The target is UPF0178 protein ASG54_08740 from Hyphomicrobiales.

Target sequence: MTTLYIDADACPVKDEAIEIAGRHDTPCVLVSNGGMRPSRYPGARIVTVSEGADVADNWIVEALEAGDVVVTADIPLAARALEKQALVLNSDGRDFTPESIGTALSMRAFKQHLRETGESKGYNKSYTPADRSRFRQRLDIALRKAVRAAE

Starting binder sequence: SMVDAFLRIVDEVEVLQFTRGIVTVDSILRETRRRLDAYLVRNGASDAQVAEGRAIYATFKRYLRASENQ

Computed backbone of the complex, before any changes:
Amino acid sequence: MTTLYIDADACPVKDEAIEIAGRHDTPCVLVSNGGMRPSRYPGARIVTVSEGADVADNWIVEALEAGDVVVTADIPLAARALEKQALVLNSDGRDFTPESIGTALSMRAFKQHLRETGESKGYNKSYTPADRSRFRQRLDIALRKAVRAAE
Amino acid sequence: SMVDAFLRIVDEVEVLQFTRGIVTVDSILRETRRRLDAYLVRNGASDAQVAEGRAIYATFKRYLRASENQ
């Protein structure tokens, strides 16, 4: 049985993820430190955790089973989820894989270094309609794949 | 700025990792360099801007090559 886990506190596509999980009859667990309203999808449930740097991440990793799907923008969480053989997506629809996670970490470290040491004054990545559309498409594919593999 | 432009290029390459399978260090470096060079030409970059862009690329390369030795 495939379960979709969402790190909800930093996820701009919670409603989209729940909608798509409903299309696939996939249980959906939203992990949050509070303040979420209930969903109309009966397969969605909210797990409230204590506030803290890694509390939601640890909860998700402990609950994960092979073949589950995780939505997160947090690369360290993505790496831990991949080790448990979950499918992992970023909120903009980018897949994480064992083959790509190492370079993804290095690119993130470089970007942080450049922002901290460079003279950047204006660049802020925004969440676009194209990112949202790509996420919907990629999550639909990921859930279809995960559900088929569990059959 | 050149920093902002380079950050934007890296974000574009990150998308290609997942949509086109550009996942090896060599392929990431090649695509990033291609996009940097195109940006410099398109914008009529001065010699100083070219030098700045290439220095940032050298730093990027060091970060990516470090991941190969882990």
């Amino acid at each position: 049985m495939t379960t979709l886990y969402i790190d909800a506190d930093a996820c701009p596509v919670k409603d989209e993820a729940i909608e798509i999980a409903g299309r696939h009859d996939t249980p959906c667990v939203l992990v949050s430190n509070g303040g979420m309203r209930p969903s109309r999808y009966p397969g969605a449930r909210i797990v409230t955790v204590s506030e803290g740097a890694d509390v939601a991440d640890n909860w998700i990793v402990e609950a994960l089973e092979a073949g589950d799907v995780v939505v997160t923008a947090d690369i360290p969480l993505a790496a831990r989820a991949l080790e448990k053989q979950a499918l992992v997506l970023n909120s903009d629809g980018r897949d994480f894989t064992p083959e790509s996670i190492g370079t993804a970490l290095s690119m993130r470290a470089f970007k942080q270094h450049l922002r901290e040491t460079g003279e950047s004054k204006g660049y802020n990545k925004s969440y676009t309609p194209a990112d949202r559309s790509r996420f919907r498409q990629r999550l639909d594919i990921a859930l279809r794949k995960a559900v088929r593999a569990a059959e | 700025s050149m920093v902002d432009a380079f950050l934007r290029i890296v974000d574009e390459v990150e998308v290609l990792q997942f949509t086109r399978g550009i996942v090896t260090v060599d392929s990431i470096l090649r695509e990033t360099r291609r996009r940097l060079d195109a940006y410099l030409v398109r914008n009529g970059a001065s010699d100083a801007q070219v030098a700045e862009g290439r220095a940032i690329y050298a730093t990027f390369k060091r970060y990516l090559r470090a991941s190969e030795n882990q």

Every structure and every verdict on binding here comes from computation, not from experiment.

The first step, D11E/I56V/Y63E, is predicted to bind worse than the starting design, which remains the template, the best design so far. On binder helix 3, Y63 lies against target A109, F110 and H113 and hydrogen-bonds to the histidine, whereas glutamate only grazes this patch. (Residues numbered up to 70 are the binder's, and higher numbers are the target's.) V56 no longer reaches F110, and E11 on helix 1 trades a hydrogen bond to Y123 for an added salt bridge with R115.

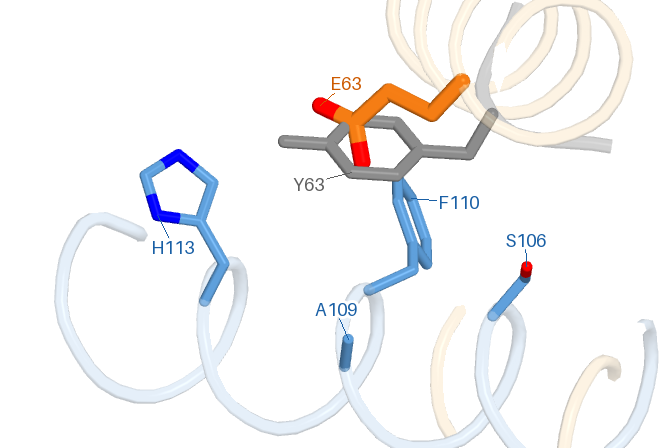
Y63E beside target A109, F110 and H113, with the old side chain in gray, the new one in orange and target residues in blue. Dashes in these pictures mark polar contacts in a single prediction; only those that persist from model to model count as bonds in the text.

F18R/F60Y/Y63M scores far below the template. All three mutations alter aromatic contacts: F18 on helix 1 with target R94 and D95, F60 on helix 3 with M107 and F110, and Y63 with the patch around F110. The variant cannot be placed reliably, so its contacts are unknown, although an arginine near R94 might be repelled.

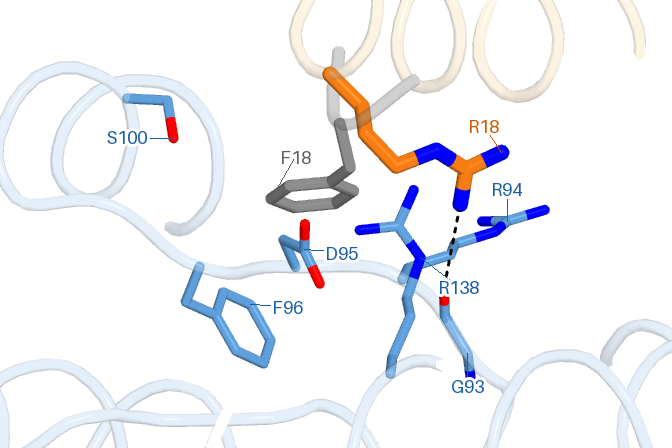
F18R with target R94, D95 and F96.

R8Q/V10A/I28V/A48D is expected to reduce affinity. Shortening V10 on helix 1 and I28 on helix 2 withdraws packing from target M107, and Q8 gives up the contact with Y123. Position 48 makes no lasting contact in either form. Poorer coverage of the methionine is a plausible part of the cost.

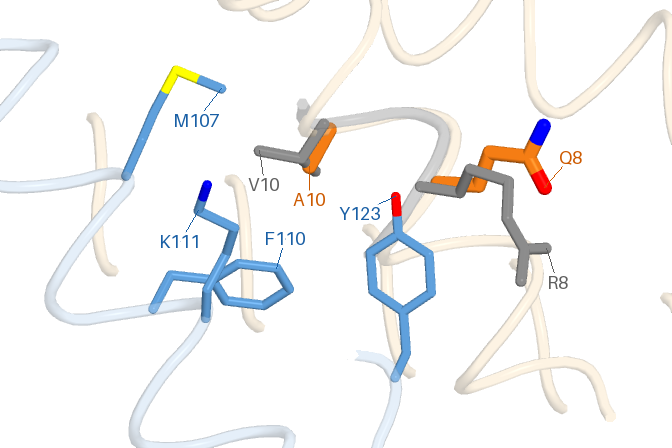
V10A and R8Q with target M107, K111 and Y123.

The next step, V3M/E14I/F18T/V23R, is predicted to destabilize the complex severely. In the template, V3 near the start of helix 1 rests on target L114, G118 and S120, while E14 forms salt bridges with R94 and K111. Isoleucine cannot make those pairs, and the F18 ring disappears as well. Without a dependable model of the bound variant, the blame cannot be divided.

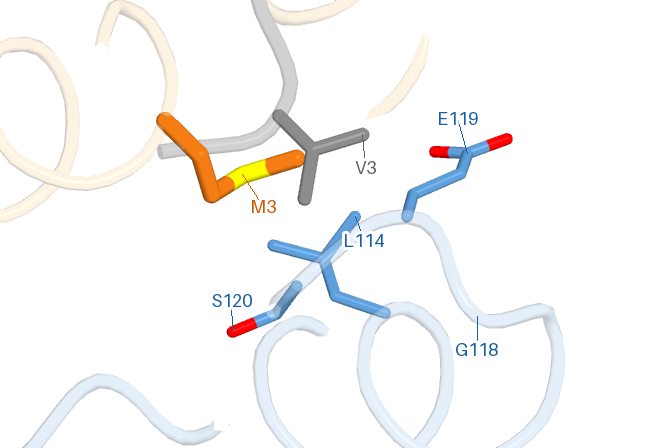
V3M beside target L114, G118 and S120.

V3E/D11P/S67A scores below the template. E3 only brushes target L114, a hydrophobic partner ill suited to a carboxylate. P11 still touches K111 but loses the salt bridge to it and the hydrogen bond to Y123, and proline may also strain helix 1. New packing between A67 and T103 does not make up the difference.

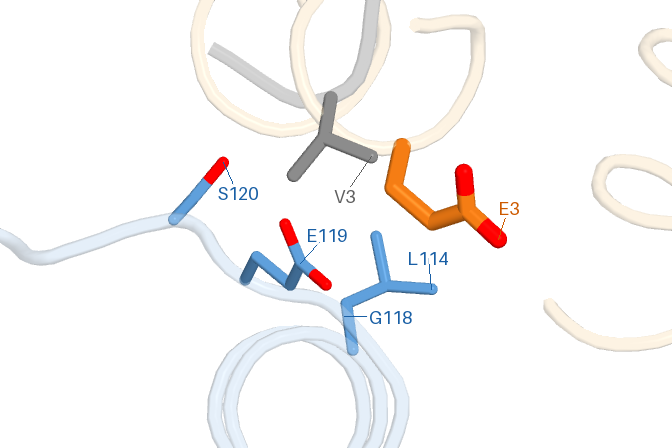
V3E with target L114, G118, E119 and S120.

With L7Q/R8L/F60R/L64V, the design is predicted to bind far worse. No trustworthy bound arrangement emerges. In the template, binder L7 nestles among target K111, L114 and Y123, while F60 and L64 both meet M107. Placing polar or charged groups at positions 7 and 60 probably disrupts this largely nonpolar packing.

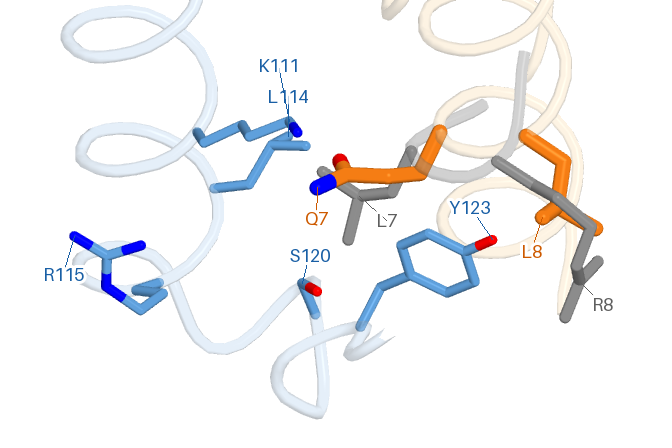
L7Q and R8L near target K111, L114 and Y123.

D4E/L7V/V23I is predicted to diminish binding. D4 hydrogen-bonds to target S120 and leans on Y123, but E4 holds neither, and the shorter V7 scarcely reaches K111 and L114. Binder R8 and D11 also lose interactions with Y123, suggesting that this end of helix 1 loosens. The loop residue I23 gains contacts with E99, S100 and T103, evidently too little to compensate.

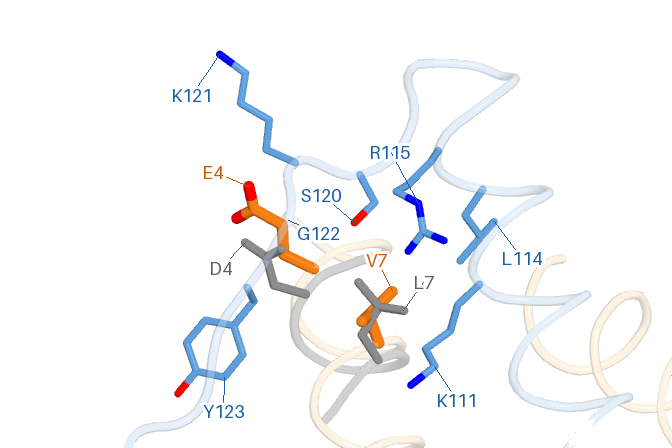
L7V and D4E with target K111, L114, S120 and Y123.

The step D4W/L7I/E14A is expected to reduce affinity. W4 keeps target Y123 but lets go of S120, and A14 touches R94 without either of the former salt bridges. I7 retains only L114. Because isoleucine is about as hydrophobic as leucine, its lost contacts suggest that shape also matters at position 7.

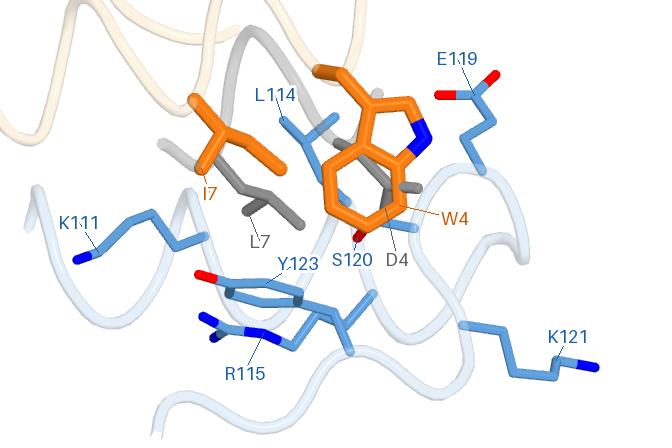
L7I and D4W with target L114, S120 and Y123.

E14I/F18Q/F60Y is predicted to diminish binding sharply. It removes the carboxylate that pairs with target R94 and K111, takes the neighboring ring away from R94 and D95, and adds a hydroxyl to the ring facing M107 and F110. Any of these could be costly, but the variant's position is too uncertain to show which.

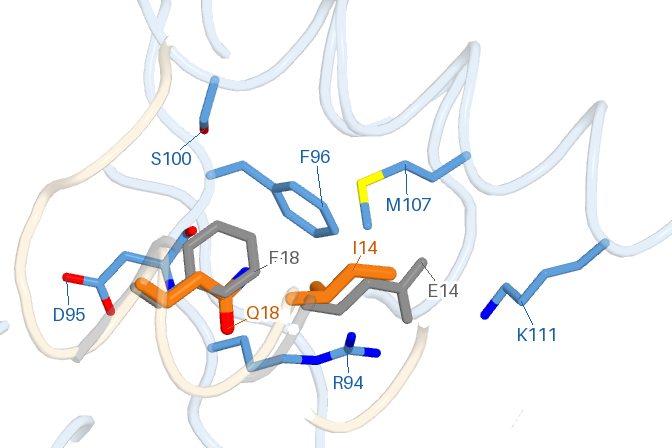
F18Q and E14I, with the variant laid onto the template's pose, near target R94, D95, M107 and K111.

S1H/F6L/F60M/Y63D scores about level with the template. M60 preserves the packing on target M107 and F110, so a flexible nonpolar chain seems able to stand in for the ring. L6 and D63 make only glancing contacts, while binder F18 picks up S100 and T103. The contacts do not fully explain the even result, but Y63 appears dispensable in this combination. The template is unchanged.

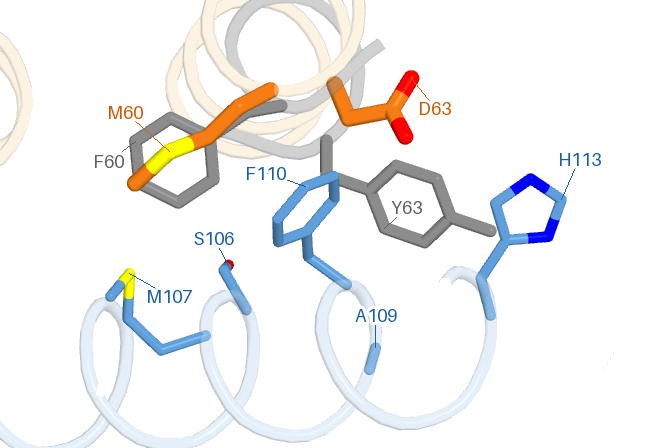
Y63D and F60M with target M107, A109, F110 and H113.

V10L/I22T/A55R/T59L is expected to enhance affinity greatly, and all four mutations enter the template. The longer L10 exchanges target M107 for F110 while keeping K111, and L59 on helix 3 meets the same F110 ring with a fully nonpolar side chain. T22 and R55 make no lasting contact. Elsewhere, F18 gains a backbone-to-backbone hydrogen bond with D95, V15 reaches R134, and Q17 loses its hydrogen bond to T103. Better enclosure of F110 is a likely explanation, though neither leucine is tested alone.

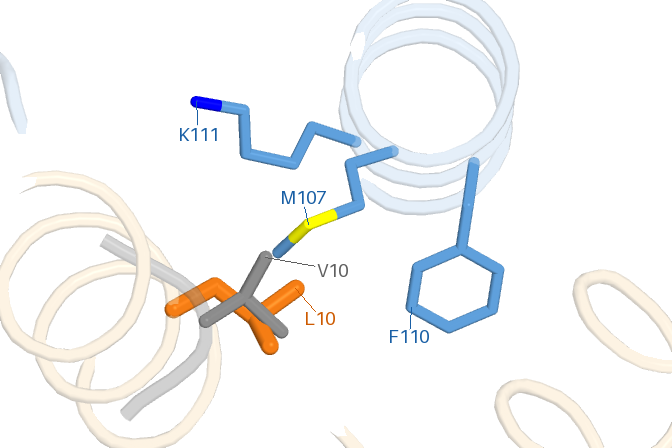
V10L beside target M107, F110 and K111.

Against this new template, L10Q/E14D/L59M is predicted to bind worse. Polar Q10 loses target F110, and D14, a methylene shorter than glutamate, pairs with R94 but no longer with K111. M59 keeps F110 and adds H113, so the penalty more plausibly arises at positions 10 and 14.

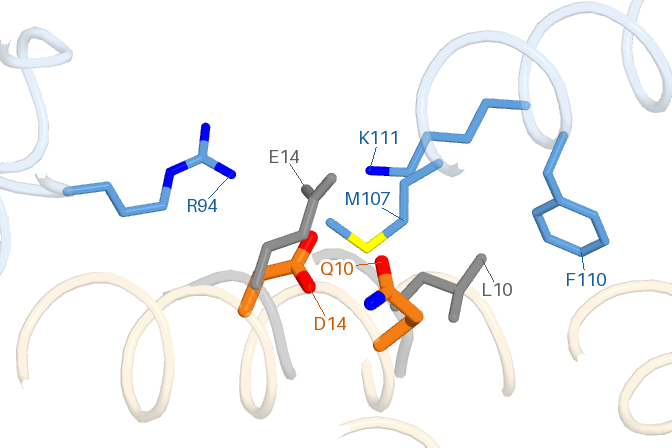
E14D and L10Q with target R94, F110 and K111.

D4S/F6Y/F60M is predicted to destabilize the complex. S4 hydrogen-bonds to the backbone of target S120 and K121 but lacks aspartate's packing against them and Y123. Y6 holds F110 and loses L114. Since M60 again keeps both of its partners, the helix 1 mutations are the likelier cause.

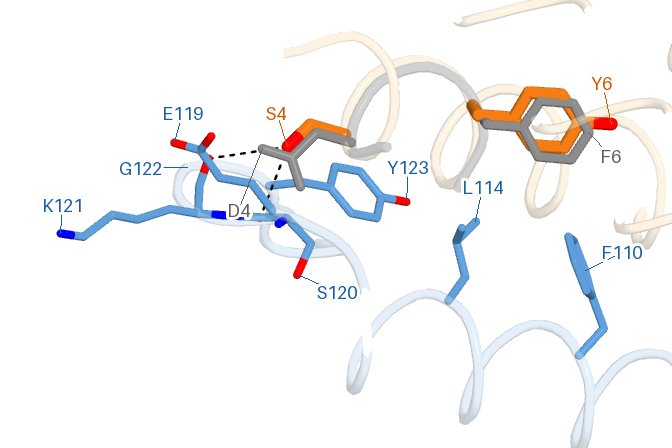
D4S and F6Y with target F110, L114, S120 and K121.

V3R/Y63P/S67N scores far below the template. R3 stays against target E119 and S120 but leaves L114 and G118, and nearby S1 and D4 lose hydrogen bonds to the backbone of that target loop. P63 surrenders the packing on A109 and F110 and may distort helix 3. N67 touches A109 in place of a hydrogen bond to S106.

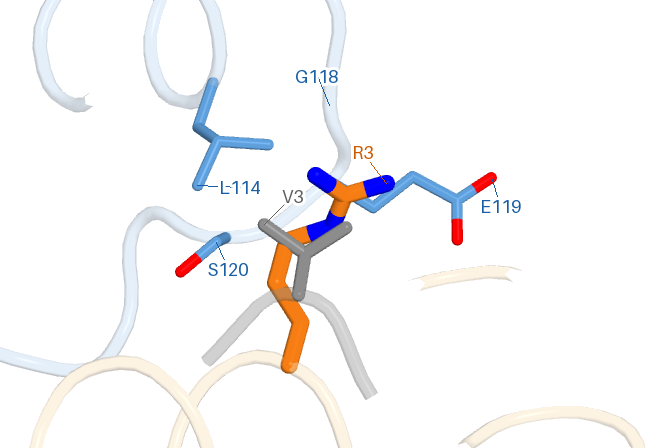
V3R near target L114, G118, E119 and S120.

D4I/F6V/Q17A is predicted to boost binding, and the variant becomes the template. I4 lies against target S120 and Y123 without aspartate's hydrogen bonds, V6 keeps L114 but not F110, and position 17 has no stable contact before or after. These contacts do not account for the gain. Isoleucine may be cheaper to bury than a carboxylate, and alanine may favor the helix, but both ideas are conjecture.

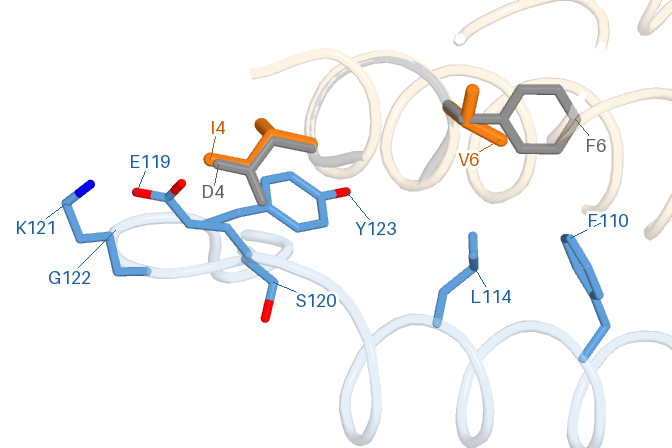
D4I and F6V with target F110, L114, S120 and Y123.

The step D11P/V15R/I56F/Y63S is expected to reduce affinity greatly. Proline removes the carboxylate that engages target K111 and Y123, and R15 puts a positive charge where valine touches R134. Position 56 grows beside L114 while position 63 loses its ring. Helix strain and charge repulsion are reasonable suspects, though no reliable complex is available to check them.

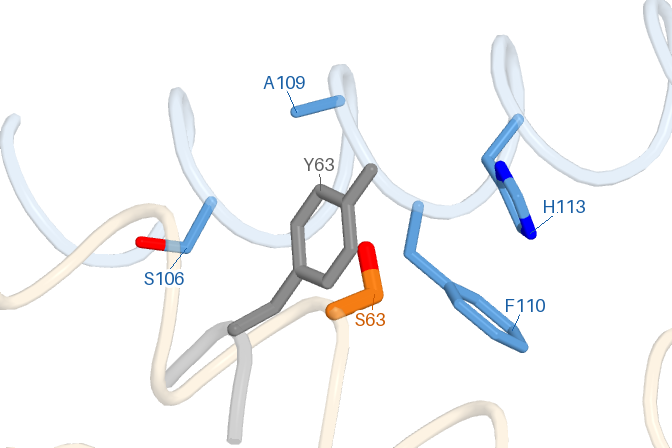
Y63S beside target A109, F110 and H113.

D11A/E14I/V23I/L64A is predicted to bind far worse than the template. It strips away both acidic partners of target K111, along with the salt bridge to R94, and trims the side chain resting on S106. The variant finds no well-defined placement. Loss of charge pairing is a likely contributor, consistent with the other steps that carry E14I.

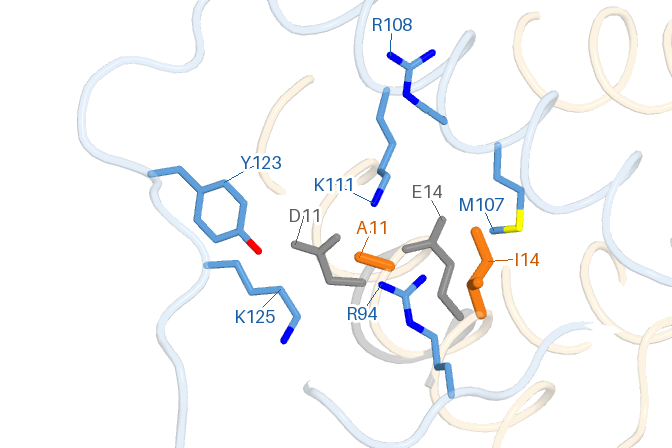
E14I and D11A, with the variant superposed on the template's pose, near target R94, K111 and Y123.

The best design overall is the template carrying D4I/F6V/V10L/Q17A/I22T/A55R/T59L. It is predicted to bind far better than the starting design, and its interface is modelled with confidence.

Final binder sequence: SMVIAVLRILDEVEVLAFTRGTVTVDSILRETRRRLDAYLVRNGASDAQVAEGRRIYALFKRYLRASENQ

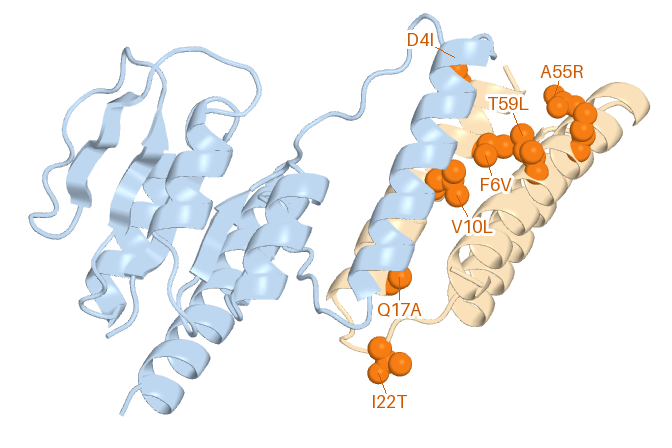
The whole final complex, with the target in pale blue, the binder in pale orange and the side chains that differ from the start as orange spheres.

For this target, the predictions favor a binder that covers the helical strip of M107, F110 and L114 with nonpolar side chains. Binder L7, L10, I56, L59 and F60 carry this packing, supported by V6 and I28. Leucines at 10 and 59 accompany the largest gain, and every step that replaces L7 fares worse. Position 60 keeps its contacts as phenylalanine or methionine, whereas tyrosine and arginine there appear only in steps with large predicted losses.

Beside that strip, the predictions favor acidic side chains facing the target's basic residues: D11 for K111 and the hydrogen bond to Y123, and E14, long enough to reach both R94 and K111. They also favor keeping F18, which settles among R94, F96, S100, T103 and A104 while its backbone bonds to D95. At the other end of helix 1, the best combination sets compact, nonpolar V3 and I4 against the target loop from G118 to Y123. Y63 adds packing around A109, F110 and H113 but does not seem essential.

The changes to avoid, according to the predictions, are prolines within the contacting helices, polar or smaller side chains at 7 and 10, charged or longer ones at 3, and replacement of D11, E14 or F18. Because every step combines several mutations, these preferences are patterns across variants and not the proven effects of single residues.